# Fitting an antibody Fv to ArfGAP with dual PH domains 2

This site on primate ArfGAP with dual PH domains 2 posed a mixed chemical problem. A tryptophan and leucines lay among lysines, arginines and aspartates, so a binder had to cover nonpolar surface while leaving the charges paired or solvated. All structures and binding effects described here were computed, not measured.

Target sequence: MGDRERNKKRLLELLQAAGTGNAHCADCGAADPDWASYKLGIFICLNCSGVHRNFPDISKVKSVRLDFWDDSIVEGLKGTMDSS

Starting Fv: VH: EVQLVESGAEVKKPGASVKVSCKASGYTSTDSLIHWVRQAPGQRLEWMGWIHDESPDTKYSQKFQDRVTITRDTSASTAYMELSSLRSEDTAIYYCARLETEYDSDSDGVVLIGLAYWGQGTLVTVSS VL: QSALTQPASVSGSPGQSITISCTGTSSDIGGNNYVSWFQQHPGKAPKLMLYDVSKRASGVSSRFSGSKSGNTASLTISGLQAEDEADYYCSSIVSGFRTVFGGGTKLTVL

H: and L: mark the binder's heavy and light chains, and unprefixed residues belong to the target. Numbering is sequential along each chain. Each candidate was built on and compared with the template, the best design so far, which changed only where stated.

## H:D31N

In CDR-H1, H:D31 formed a salt bridge with R4. The asparagine candidate was predicted to bind more tightly and became the template. H:N31 hydrogen-bonded to the backbone of L66 and D67 and packed against L66, while H:L112 and L:I93 lost their packing with L46. Unlike a carboxylate, an amide can donate hydrogen bonds, which probably suited this loop.

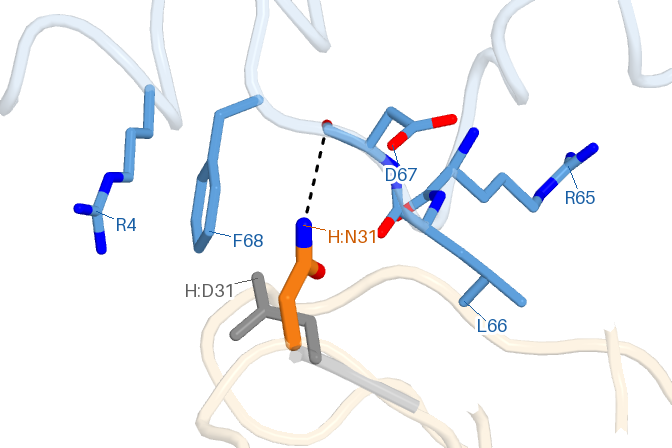
H:D31N near R4, L66 and D67, with the old side chain gray, the new one orange and target residues blue. Here and below, any dashes link polar atoms that lie close in one sampled model; the text goes by what most predictions agree on, which may be fewer bonds.

## H:D108S/L:S95R

H:D108 in CDR-H3 now only grazed Y38 and K62, while L:S95 in CDR-L3 hydrogen-bonded to the backbone of A31 and D32. The pair outperformed the template in silico, and both substitutions were carried forward. The H:S108 backbone bonded to K62, and L:R95 kept the A31 bond. Positive charge near D32 may have helped, but neither substitution was tested alone.

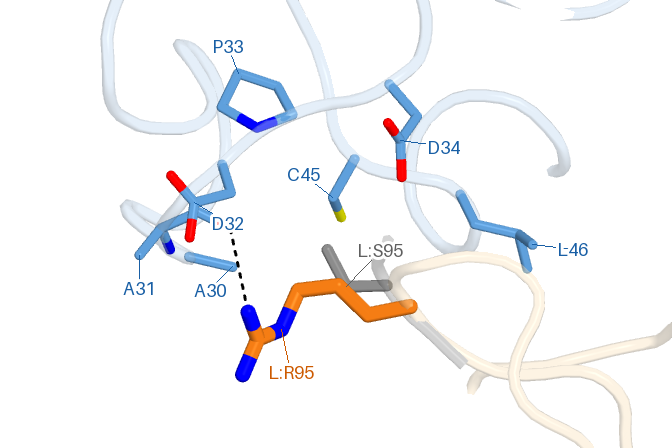
L:S95R beside A31, D32 and D34.

## H:S55H

H:S55 in CDR-H2 made marginal contact with K8. Histidine left predicted binding about the same. It rested against E5, a contact that apparently added little.

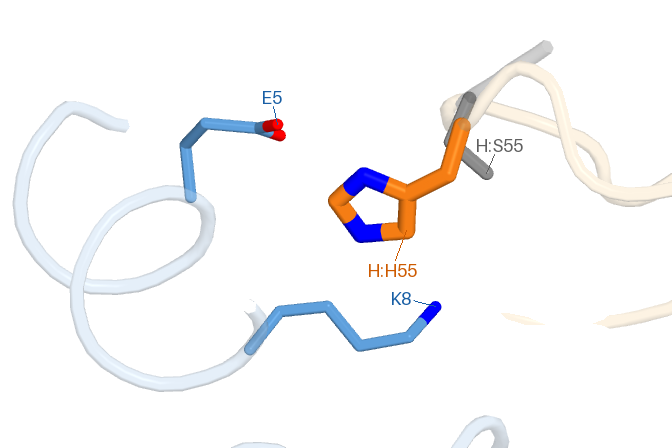
H:S55H with E5 and K8.

## L:F97L

The ring of L:F97 in CDR-L3 lay against D34, W35, R65 and L66. Leucine was computed to be unfavorable. It retained only R65 and L66, suggesting that the larger ring was needed to span the patch as far as W35.

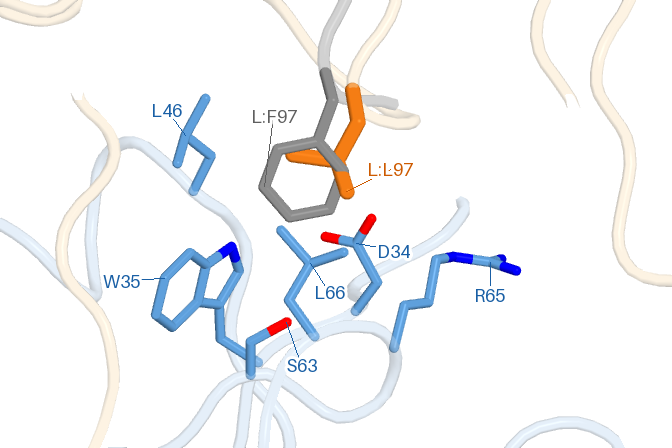
L:F97L among D34, W35, R65 and L66.

## H:G109Q

H:G109 in CDR-H3 brushed V61, K62 and D67. With glutamine, the predicted effect was negative. The side chain packed against R53 and V61, but backbone hydrogen bonds from H:D106 to K60 and H:S107 to Y38 disappeared. Accommodating a long side chain may have strained the loop.

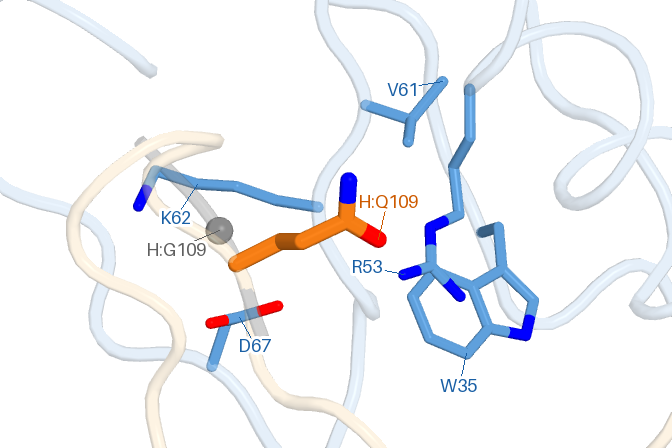
H:G109Q near R53, V61, K62 and D67.

## L:R95W

L:R95 hydrogen-bonded to the A31 backbone. The tryptophan candidate underperformed in silico. Its indole lost that bond and scarcely reached D32, so a polar donor seemed better suited to this acidic loop than aromatic bulk.

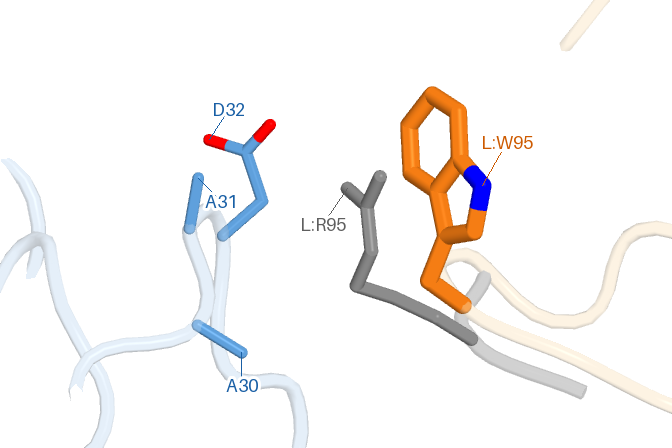
L:R95W beside A30, A31 and D32.

## H:L112E

H:L112 in CDR-H3 rested against W35. Glutamate was expected to hurt binding severely. The complex could not be modelled reliably, leaving the new contacts unknown. The cost of burying a charge against tryptophan was a plausible cause.

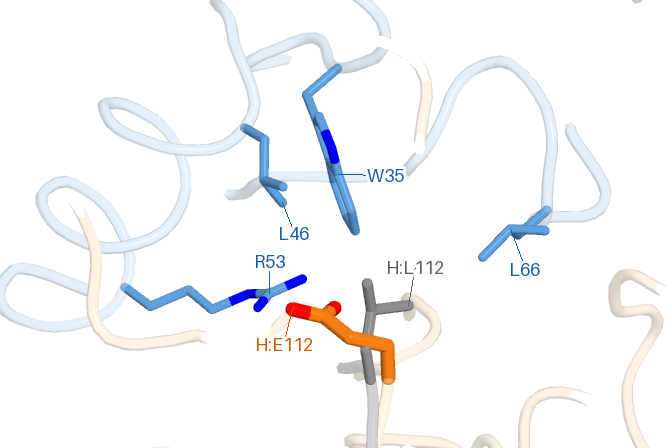
The H:L112E site with W35, L46, R53 and L66.

## H:L99D

H:L99 in CDR-H3 touched L66 only lightly. With aspartate, the Fv was predicted to bind more weakly. The contact stayed marginal and did not explain the result, though a carboxylate may have been poorly solvated at the base of the loop.

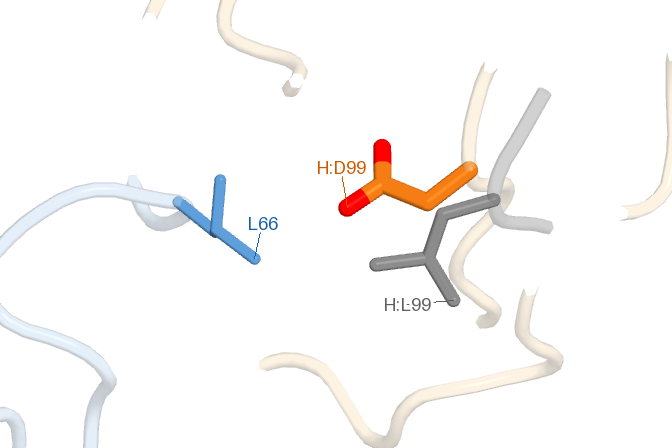
H:L99D near L66.

## H:S107N

H:S107 in CDR-H3 hydrogen-bonded to Y38, R53 and the V61 backbone, and also packed against V61. Asparagine was computed to be neutral. It kept everything except the R53 bond, which therefore appeared dispensable.

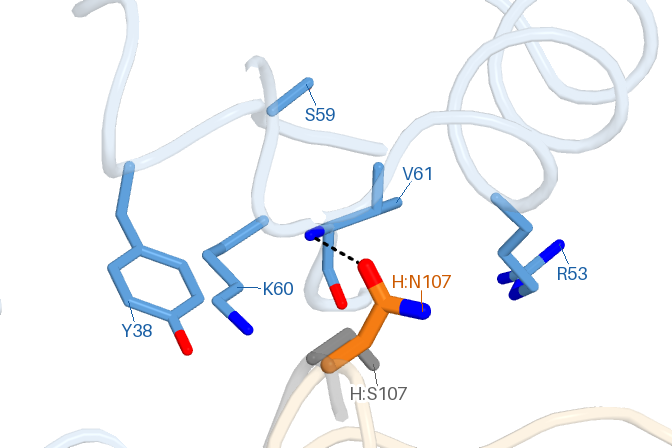
H:S107N among Y38, R53 and V61.

## H:G109N

H:G109 lay just within reach of V61, K62 and D67. Asparagine roughly matched the template in silico. It added only glancing contacts with W35 and R53, and the loop lost the same backbone bonds as with glutamine. Those losses alone thus could not explain glutamine's penalty, which may have reflected its extra length.

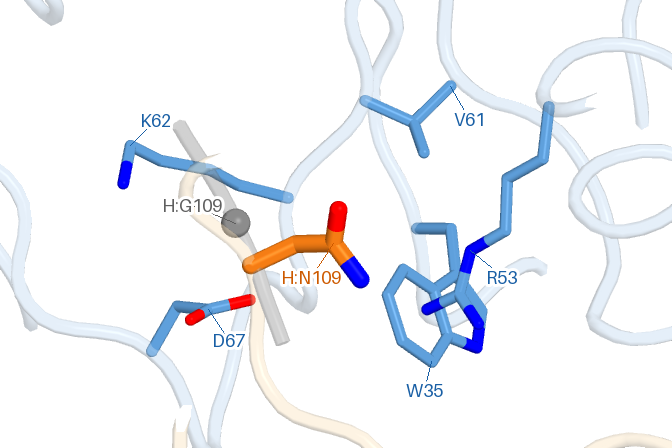
H:G109N with W35, R53, V61, K62 and D67.

## H:L33F/H:G109D

H:L33 in CDR-H1 packed against L66, and H:G109 skimmed V61, K62 and D67. Together, the substitutions had no clear predicted effect. H:F33 reached both R65 and L66. H:D109 packed against V61 and K62 and formed a salt bridge with R53, but sat near the like charge of D67. Gains and costs may have cancelled.

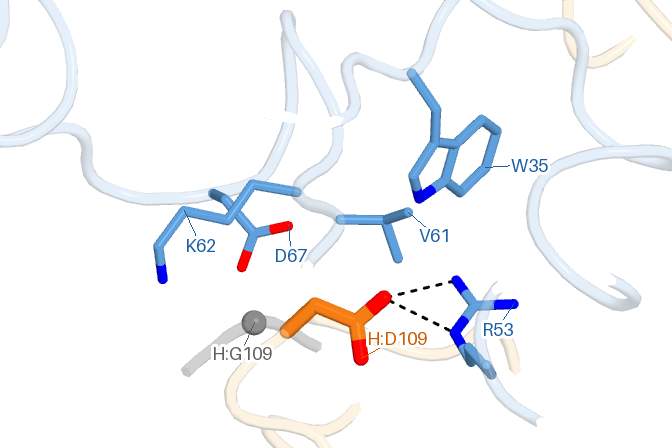
H:G109D near R53, V61, K62 and D67.

## H:L99F/L:I93G

H:L99 grazed L66, and L:I93 in CDR-L3 grazed L46. This candidate was predicted to bind much more weakly. H:F99 packed against L66 and L:G93 remained marginal, while H:S107 lost its bonds to Y38 and V61. Crowding by the ring or loss of isoleucine's support could have shifted the loops, but their effects were not separated.

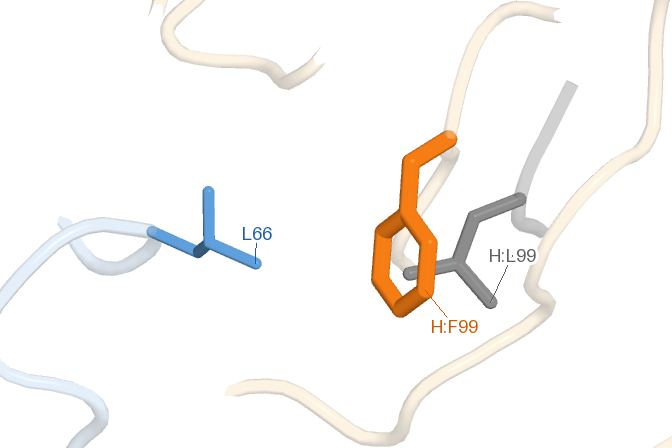
H:L99F beside L66.

## H:S108G

H:S108 hydrogen-bonded to K62 through its backbone. Glycine was expected neither to help nor to hurt. The bond survived, suggesting that the hydroxyl mattered little, although neighboring H:S107 lost its hold on V61.

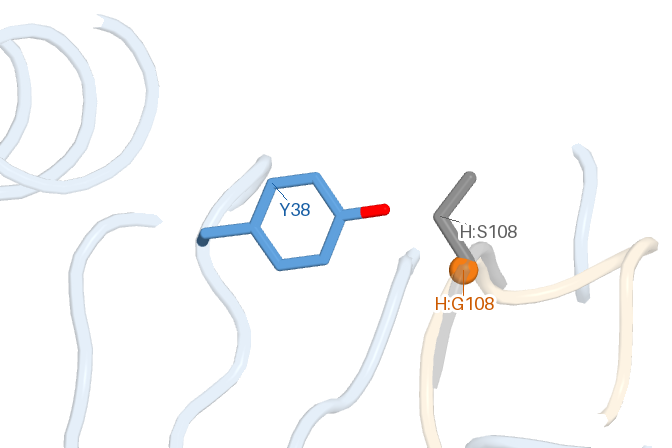
H:S108G near Y38.

## H:S108Q

The template's H:S108 again offered its backbone to K62. With glutamine, predicted binding was essentially unchanged. That bond persisted, and H:D106 traded its backbone bond to K60 for a salt bridge. Tolerance of both glycine and glutamine fitted a main-chain role for this position.

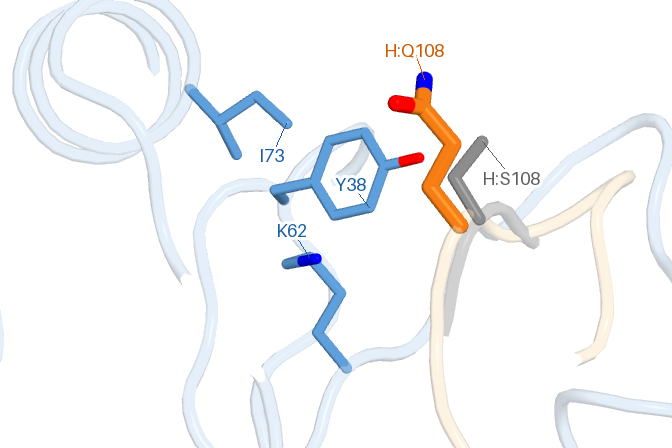
H:S108Q with Y38, K62 and I73.

## L:Y34L

L:Y34 in CDR-L1 lay against the target's L46. The predicted effect of leucine was negative. It made no persistent target contact, probably because it was too short to replace the ring.

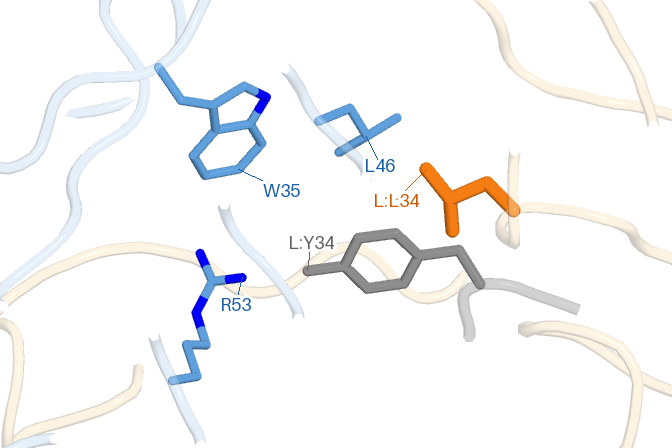
L:Y34L near W35, L46 and R53.

## H:S55T

H:S55 sat at the edge of contact with K8. Threonine performed like the template in silico. Its contact was equally faint, so the extra methyl apparently found nothing useful to cover.

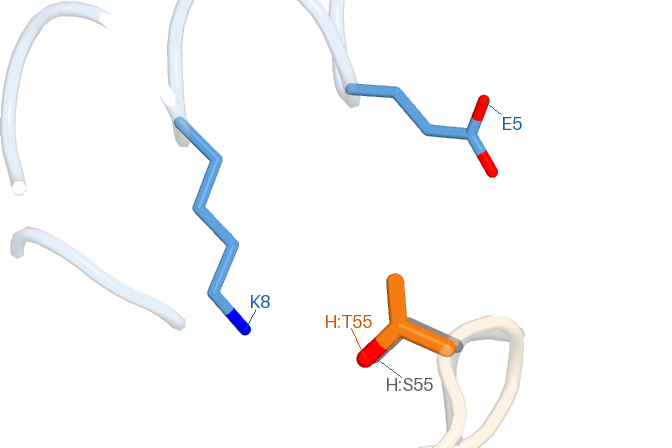
H:S55T beside E5 and K8.

## H:D106P

The backbone of H:D106 in CDR-H3 hydrogen-bonded to K60. Proline made no appreciable computed difference. It preserved the bond, consistent with an interaction through the carbonyl that did not require an acidic side chain.

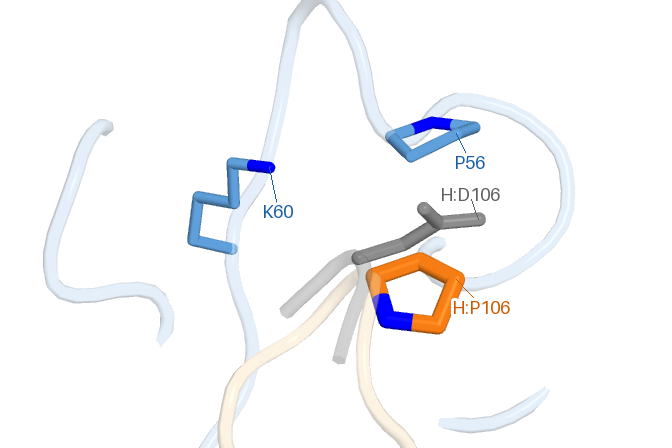
H:D106P with P56 and K60.

## L:G96N

L:G96 in CDR-L3 made a backbone hydrogen bond to D34. Asparagine was computed to be favorable and was kept. It bonded to D34 and the D32 backbone. Elsewhere, L:R95 gained packing against A31 and H:S55 bonded to K8, while L:F97 lost its packing with D34. The amide probably anchored CDR-L3 more fully to this acidic loop.

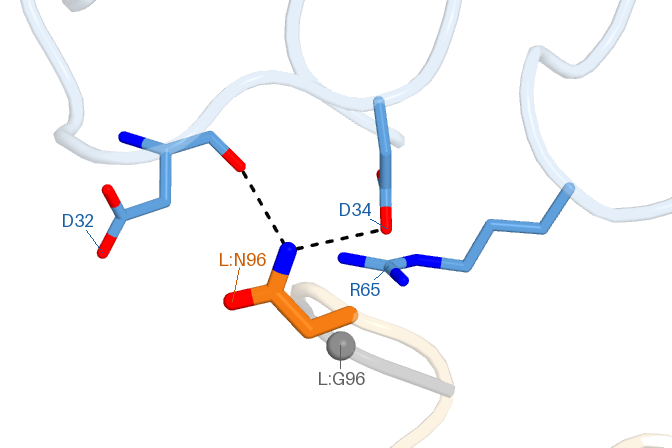
L:G96N among D32, D34 and R65.

## H:D31N/H:D108S/L:S95R/L:G96N

The best design carried these four substitutions. It was predicted to bind much more tightly than the starting Fv, and its interface was modelled with confidence.

Final Fv: VH: EVQLVESGAEVKKPGASVKVSCKASGYTSTNSLIHWVRQAPGQRLEWMGWIHDESPDTKYSQKFQDRVTITRDTSASTAYMELSSLRSEDTAIYYCARLETEYDSDSSGVVLIGLAYWGQGTLVTVSS VL: QSALTQPASVSGSPGQSITISCTGTSSDIGGNNYVSWFQQHPGKAPKLMLYDVSKRASGVSSRFSGSKSGNTASLTISGLQAEDEADYYCSSIVRNFRTVFGGGTKLTVL

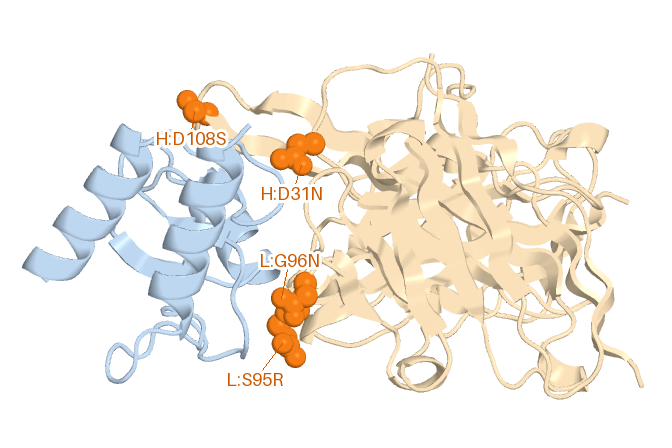
The final complex, with the target pale blue, the binder pale orange and side chains that differ from the start as orange spheres.

## What the target wants from a binder

The predictions favored nonpolar cover over W35, L46 and L66, with aromatic rings at L:F97 and L:Y34, where leucine fell short. H:L33 and H:V110 also covered L66. Leucine was preferred to an acid at H:L99 and especially H:L112, although neither was a prominent contact in the final model.

Around that patch, the predictions favored polar donors that reached the target's backbone: H:N31 by L66 and D67, and L:N96 by D32. L:R95, adopted as part of a pair, bonded to A31 and finally formed a salt bridge with D32. The target's basic residues met acids, with H:E54 at R4, H:D57 at K8 and R65, and H:D104 at R53, though these were never varied.

H:D106, H:S107 and H:S108 worked largely through backbone bonds and, like H:S55, tolerated the single substitutions tried. The changes to avoid, by these predictions, were acids beside the nonpolar patch, loss of the aromatic rings, tryptophan at L:R95, glutamine at H:G109 and the combination H:L99F/L:I93G.